The target is the CRISPR type III-B/RAMP module-associated protein Cmr5 from an Acidobacteriota bacterium.

Target sequence: MRNLAQKRARFALECVQEANRDLNETELEKFSSFAAGSPSVILQNGFGQALVFWLSKGKSRHLKVYDALGKWLKEQGFLKAFNADRRVELIEELCEMDQRKYLAAQKESLAFLEWYKRFANSNLGG

Starting nanobody binder, numbered sequentially along the chain: QVQLVESGGGLVQAGGSLRLSCAASESISRFRIMGWFRQAPGPEREFVATIVIKNNGTYYRNSVKGRFTISRDNAKNTVYLQMNNMKPEDTAVYYCAAIKNARIPPRGDWDYWGQGTQVTVSS

Modelled complex:
Amino acid sequence: MRNLAQKRARFALECVQEANRDLNETELEKFSSFAAGSPSVILQNGFGQALVFWLSKGKSRHLKVYDALGKWLKEQGFLKAFNADRRVELIEELCEMDQRKYLAAQKESLAFLEWYKRFANSNLGG
Amino acid sequence: QVQLVESGGGLVQAGGSLRLSCAASESISRFRIMGWFRQAPGPEREFVATIVIKNNGTYYRNSVKGRFTISRDNAKNTVYLQMNNMKPEDTAVYYCAAIKNARIPPRGDWDYWGQGTQVTVSS
């Protein structure tokens, strides 16, 4: 059984590979740049604010990061469900978390995004 | 068709307060998220605050935390933005917005937008 750090990295790579398949060359350049800054948005603004902000901007690069986090948090048991057809439900679940669970979800998301951003800015995602 | 109408904008001195209202043409209990955005001179609207209708969860732009408060009154179908300790940087047209559906359109836009209300903070 892989440890959490190995599972996190593998999941992040798979999400980046999905983005590379789904996005054209122009979108990929914007995606790579956005992914690189995504942990800072959470750190500077707060976890819930970052997610609402990305949902509000709604470009493919925002939604790829948003959906990768949603899928990973669901895989790690922080969310009951995640479905890209019902993205708002992530925000609603986040509001229902107690403080301990919320902060743990934030910490886990930041750890995931460190791998995600590295793969998004490397040839390994291609 | 849902309409959102903002009011309460105007001129205020730095350090002052204003309260914005956003009246909806239907019950706001039917929405999932409502929020406030603002646009200063420039190309992009920026997020200010949101309220999740289901449980009153709130999120704020970092620069307004502690100064602005979003709230709602279901009986009046209205969402409020209380803006305290205002700064010249808060000068903008403020827009109310709402999400009714669980999904966001491919462009990521919110389902409904108000016409905007001007807020000007003088030095």

All structures and binding effects described here are computed, not measured.

## Mutant 1: K54R and N101S

The binder's Lys54 forms a salt bridge with target Glu96, and its Asn101 grazes target Val88. After K54R and N101S, how does it compare with the starting design?

It is predicted to bind comparably, so neither substitution is kept. Arg54 bridges to both target Glu92 and Glu96, while Ser101 still only grazes Val88. Binder Arg32 now lies near target Arg86, and repulsion between them may offset the added bridge.

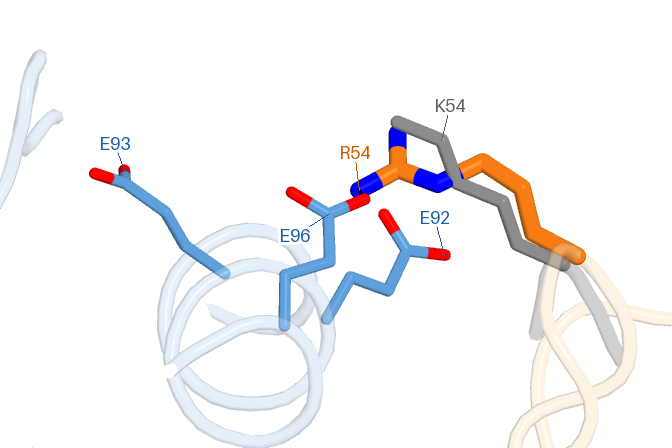
K54R beside target Glu92, Glu93 and Glu96, with the old side chain gray, the new one orange and target residues blue. Throughout, dashed lines are the polar contacts of just the one model drawn; the text goes by what most predictions agree on, which may be fewer bonds.

## Mutant 2: V52F

The binder's Val52, in CDR2, rests against target Glu92 and Cys95. Would V52F tighten or loosen the grip?

Loosen it, by prediction, and the starting design stays. The mutant finds no reliable binding position, perhaps because a phenyl ring is too large for the space valine fills.

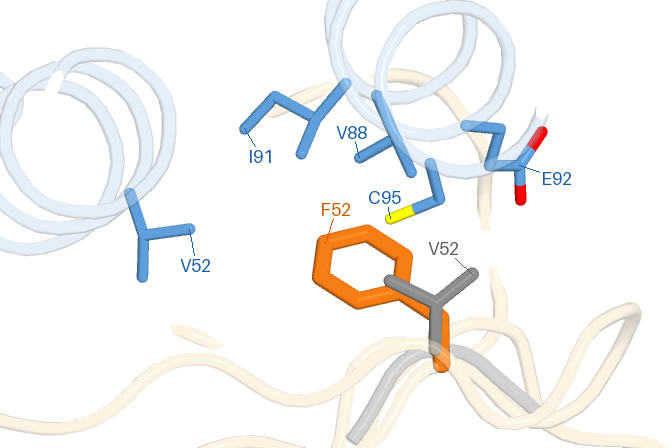
V52F with target Val88, Ile91, Glu92 and Cys95.

## Mutant 3: I33L, N56G, A102R and R107E

Binder Ile33 packs against target Val88 and Ile91, while Asn56 has no steady partner. In CDR3, Ala102 touches target Arg86 and makes backbone hydrogen bonds with Arg87 and Val88, and Arg107 skims target Lys57, Gly58 and Lys59. Does binding survive these four substitutions intact?

Yes, and it is predicted to improve, making this the working design. Leu33 keeps the Val88 contact, Gly56 has no partner, and Arg102 only brushes Val88. Binder Asn55 and Tyr59 gain hydrogen bonds to the target backbone. Glu107 remains a light contact, but an acid plausibly suits the neighboring lysines better than arginine does. No single substitution can be credited.

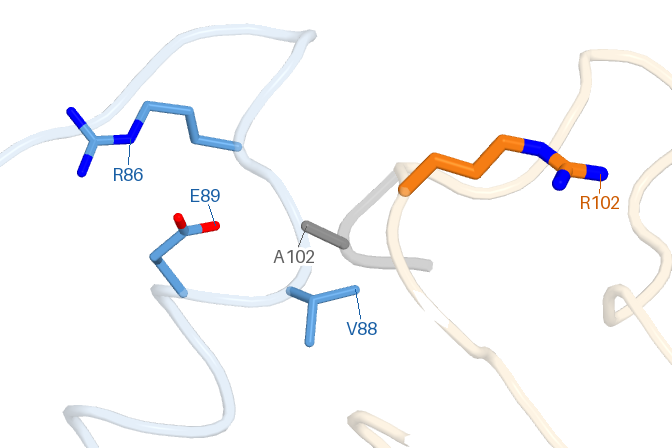
A102R with target Arg86, Val88 and Glu89.

## Mutant 4: N101S and R103K

Binder Asn101 now has no steady contact, and Arg103 forms a salt bridge with target Asp85. Would N101S with R103K be expected to raise or lower binding?

Raise it, most likely, and both are carried forward. Lys103 lies against Asp85 without the bridge, and Ser101 grazes target Val88. Binder Ile99, Arg102 and Glu107 gain packing against target Val88, Glu89 and Lys59, respectively, so CDR3 may settle better as a whole.

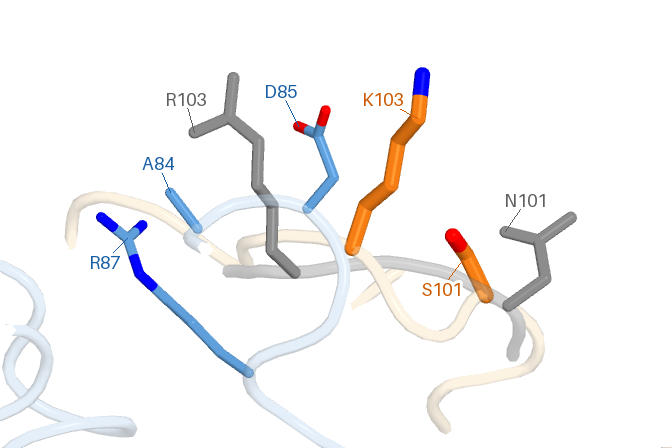
R103K and N101S, with target Ala84, Asp85 and Arg87.

## Mutant 5: G57S and K103R

Binder Gly57 lightly touches target Cys95, and Lys103 lies against target Asp85. Do G57S and K103R make a better or a worse binder?

A much worse one, as modelled, so both are dropped. Ser57 packs against Cys95 and Arg103 restores the Asp85 bridge, but binder Val52, Lys54 and Tyr59 lose contacts with target Glu92, Glu96 and Ile91, respectively. Serine may displace CDR2, though its effect is not isolated.

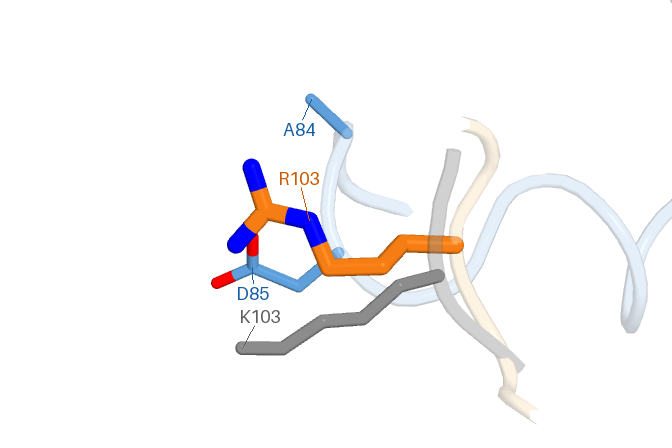
K103R with target Ala84 and Asp85.

## Mutant 6: S101N and G108I

Binder Ser101 grazes target Val88, and Gly108 makes a backbone hydrogen bond with target Lys57. Could S101N with G108I boost binding?

No, the pair is predicted to reduce it and is set aside. Asn101 still grazes Val88, but Ile108 has no steady contact. Despite some gains elsewhere, binder Arg102 loses its salt bridge with target Glu89. The loop may need glycine's flexibility to approach Lys57.

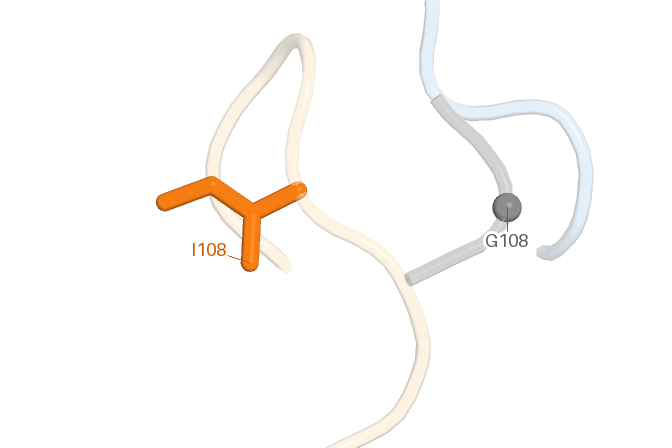
G108I, with the old binder laid onto the new pose and no target residue near enough to draw.

## Mutant 7: P105K

Binder Pro105, in CDR3, makes no steady contact with the target. Following P105K, how does binding compare with the working design?

It is predicted to be better, and Lys105 is kept. The lysine has no steady partner either. Binder Arg32 gains packing against target Glu92, while Arg102 loses its bridge to target Glu89 and Glu107 its backbone bond to target Gly58. These contacts do not explain the gain.

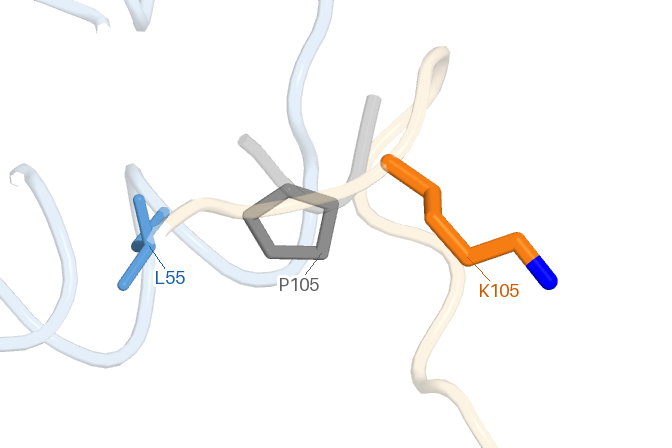
P105K with target Leu55.

## Mutant 8: K54R and I99V

Binder Lys54 pairs with target Glu96, and Ile99 packs against target Val88. Would K54R with I99V tighten or loosen the grip?

Tighten it, the prediction says, and both join the working design. Arg54 bridges to target Glu92 and Glu96, binder Asn55 gains hydrogen bonds with the same pair, and the smaller Val99 only brushes Val88. Arginine's broad charged tip suits neighboring acids, but it made the same bridges in mutant 1 without a net gain. Any benefit seems to depend on the accompanying substitutions.

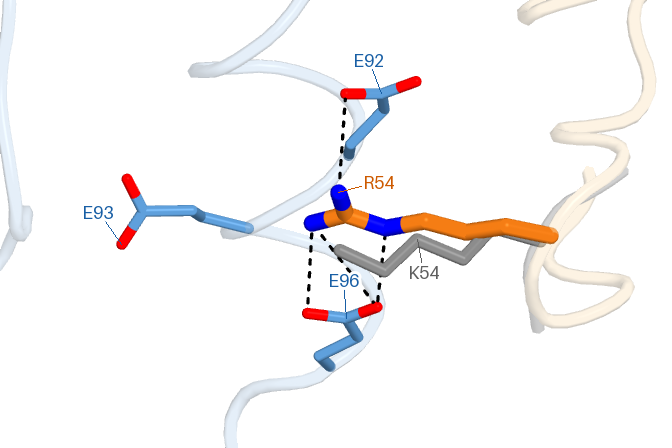
K54R with target Glu92, Glu93 and Glu96.

## Mutant 9: R102P

In the working design, Arg102 bridges to target Glu89, lies against the like-charged target Arg86, and makes backbone hydrogen bonds with Arg87 and Val88. Does binding survive R102P intact?

Yes, it is predicted to hold level, and Arg102 stays. Pro102 gives up the bridge but keeps the Arg86 packing and backbone bonding. The backbone may matter more here than the side chain, whose attraction and repulsion could roughly cancel.

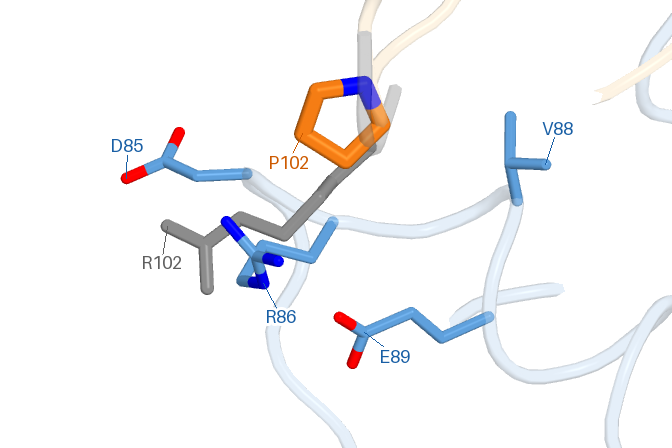
R102P with target Asp85, Arg86, Val88 and Glu89.

## Mutant 10: R32G and L33V

In CDR1, Arg32 and Leu33 both pack against target Val88, and Arg32 bridges to target Glu92. Should R32G with L33V raise or lower binding?

Lower it sharply, by prediction, and both are discarded. No dependable bound arrangement emerges. Removing the charge and shortening both side chains probably weakens the hold on Glu92 and Val88 together.

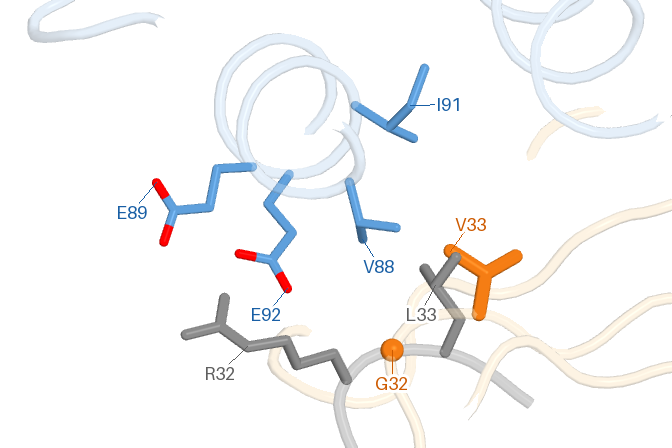
R32G and L33V with target Val88, Glu89, Ile91 and Glu92.

## Mutant 11: L33G and K103T

Binder Leu33 covers target Val88, and Lys103 now forms a salt bridge with target Asp85. Is the binder better or worse with L33G and K103T?

Far worse, as computed, so the working design stands. The mutant's placement on the target is uncertain. Glycine offers no hydrophobic side chain and threonine no positive charge, and either loss could be responsible.

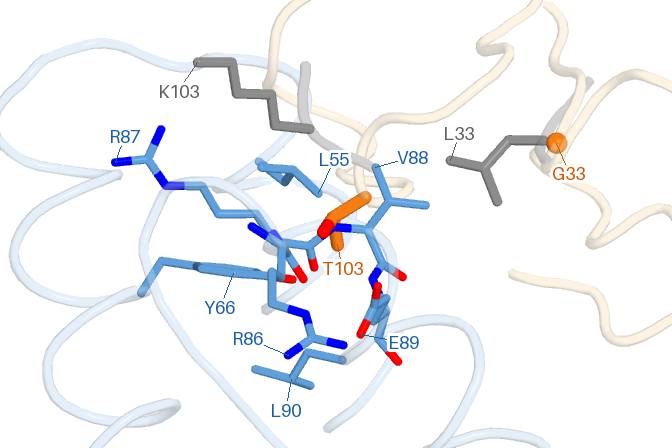
K103T and L33G laid onto the earlier design's pose, with target residues including Leu55, Arg87 and Val88.

## Mutant 12: L33T and R54G

Binder Leu33 rests on target Val88, while Arg54 spans target Glu92 and Glu96. Could L33T with R54G strengthen binding?

No, predicted binding falls steeply, and neither is kept. The model cannot place this mutant with confidence. Threonine is shorter and more polar than leucine, and glycine cannot form salt bridges, so both contacts probably suffer.

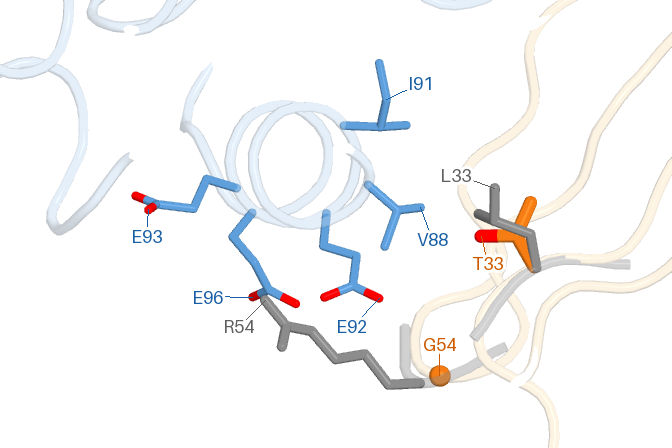
R54G and L33T with target Val88, Ile91, Glu92 and Glu96.

## Mutant 13: P106H

Binder Pro106 just reaches target Gly58. How does the P106H mutant compare with the working design?

It is predicted to bind worse, so proline stays. His106 touches Gly58 just as lightly, and binder Glu107 even gains packing there. The contacts give no clear reason, although proline's rigidity may help shape CDR3.

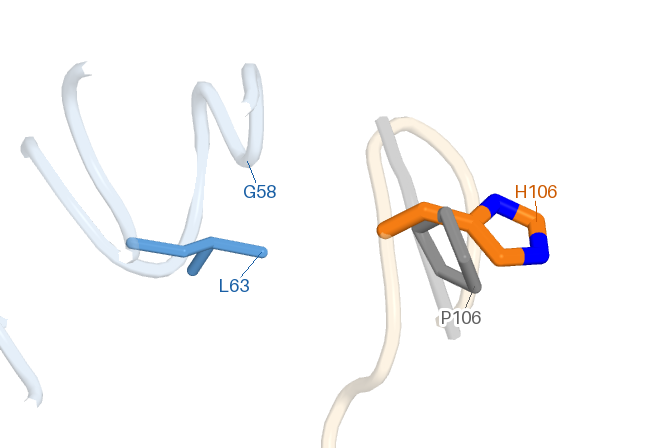
P106H with target Gly58 and Leu63.

## Mutant 14: T50Y and E107D

Binder Thr50 brushes the target's Val52. Binder Glu107 bridges to target Lys59 and makes a backbone hydrogen bond with target Gly58. Would T50Y with E107D tighten or loosen the grip?

Loosen it greatly, by prediction, and both are dropped. Asp107 preserves both interactions and Tyr50 packs against target Val52, but binder Phe37 loses its packing on target Ser56 and binder Asn55 loses hold of target Glu96. The bulky tyrosine may prop the surfaces apart, though it is not tested alone.

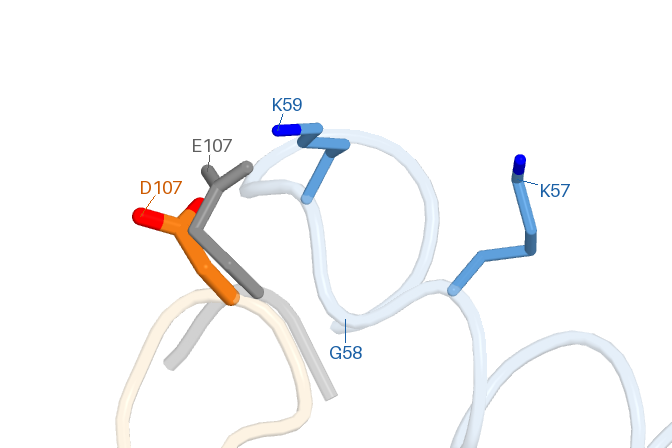
E107D with target Lys57, Gly58 and Lys59.

## Mutant 15: R32N and R54Y

Binder Arg32 and Arg54 both bridge to target Glu92, with Arg32 also touching Val88 and Arg54 also pairing with Glu96. Does binding survive R32N and R54Y intact?

No, it is predicted to weaken severely, and the arginines stay. No convincing complex emerges. Asparagine and tyrosine can donate hydrogen bonds, but this acidic patch appears to need positive charge.

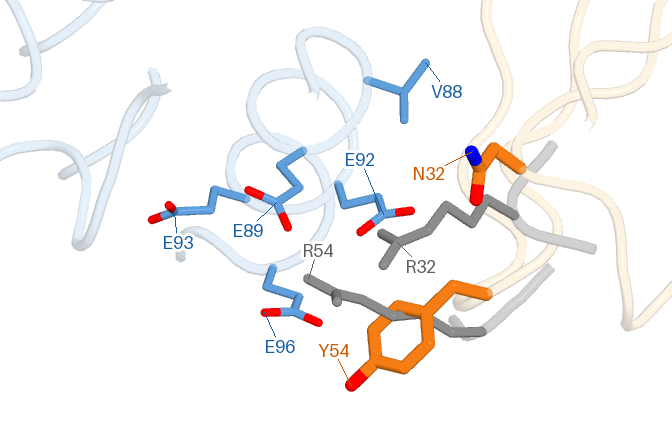
R32N and R54Y with target Val88, Glu92 and Glu96.

## Mutant 16: G108W

Binder Gly108 now lies lightly along the target from Leu55 to Gly58. Would G108W be expected to raise or lower binding?

Lower it, and by a wide margin, so glycine stays. Trp108 makes no steady contact, while binder Ile104 and Pro106 pick up contacts with target Arg87 and Leu63, respectively. As with isoleucine in mutant 6, a large side chain probably forces the loop to shift.

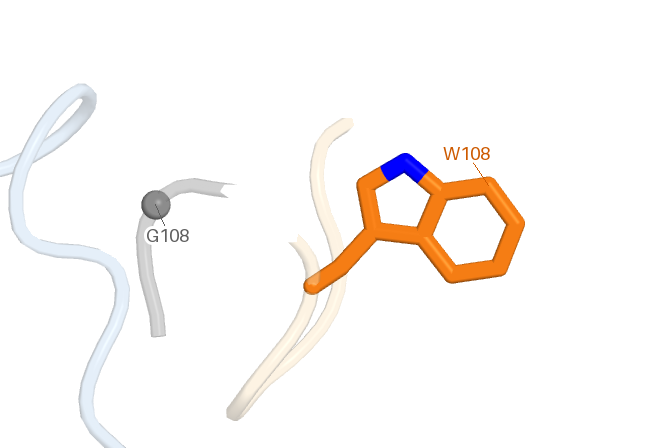
G108W, with the old binder laid onto the new pose and no target residue near enough to draw.

## What the predictions favor

The best design is mutant 8, predicted to bind far better than the start, with a confidently modelled interface. It carries I33L, K54R, N56G, I99V, N101S, A102R, R103K, P105K and R107E.

Final sequence: QVQLVESGGGLVQAGGSLRLSCAASESISRFRLMGWFRQAPGPEREFVATIVIRNGGTYYRNSVKGRFTISRDNAKNTVYLQMNNMKPEDTAVYYCAAVKSRKIKPEGDWDYWGQGTQVTVSS

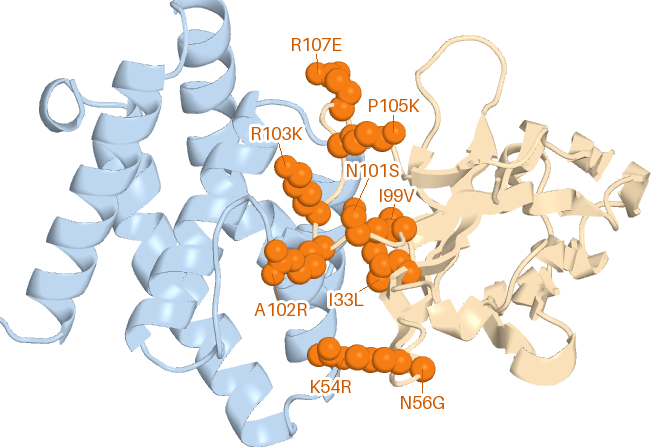
The final complex, with the target pale blue, the binder pale orange and side chains that differ from the start as orange spheres.

The predictions favor matching the target's charges. Binder Arg32 and Arg54, helped by Asn55, engage the acidic patch at target Glu92 and Glu96, and binder Lys103 meets target Asp85. Binder Glu44 and Glu107 complement the basic patch at target Lys57 and Lys59.

They also favor closely fitted hydrophobic side chains. Binder Leu33 and Ile104 cover target Val88, binder Val52 and Tyr59 meet target Cys95, and the framework's Phe37 and Phe47 lie against the target helix bearing Val52 and Ser56. Binder position 102 supplies backbone bonds with either arginine or proline.

Avoid added bulk at binder positions 52 and 108, and histidine in place of Pro106. On the less certain evidence of paired substitutions, also avoid enlarging Thr50 or Gly57, shrinking Leu33, or removing the positive charge at 32, 54 or 103.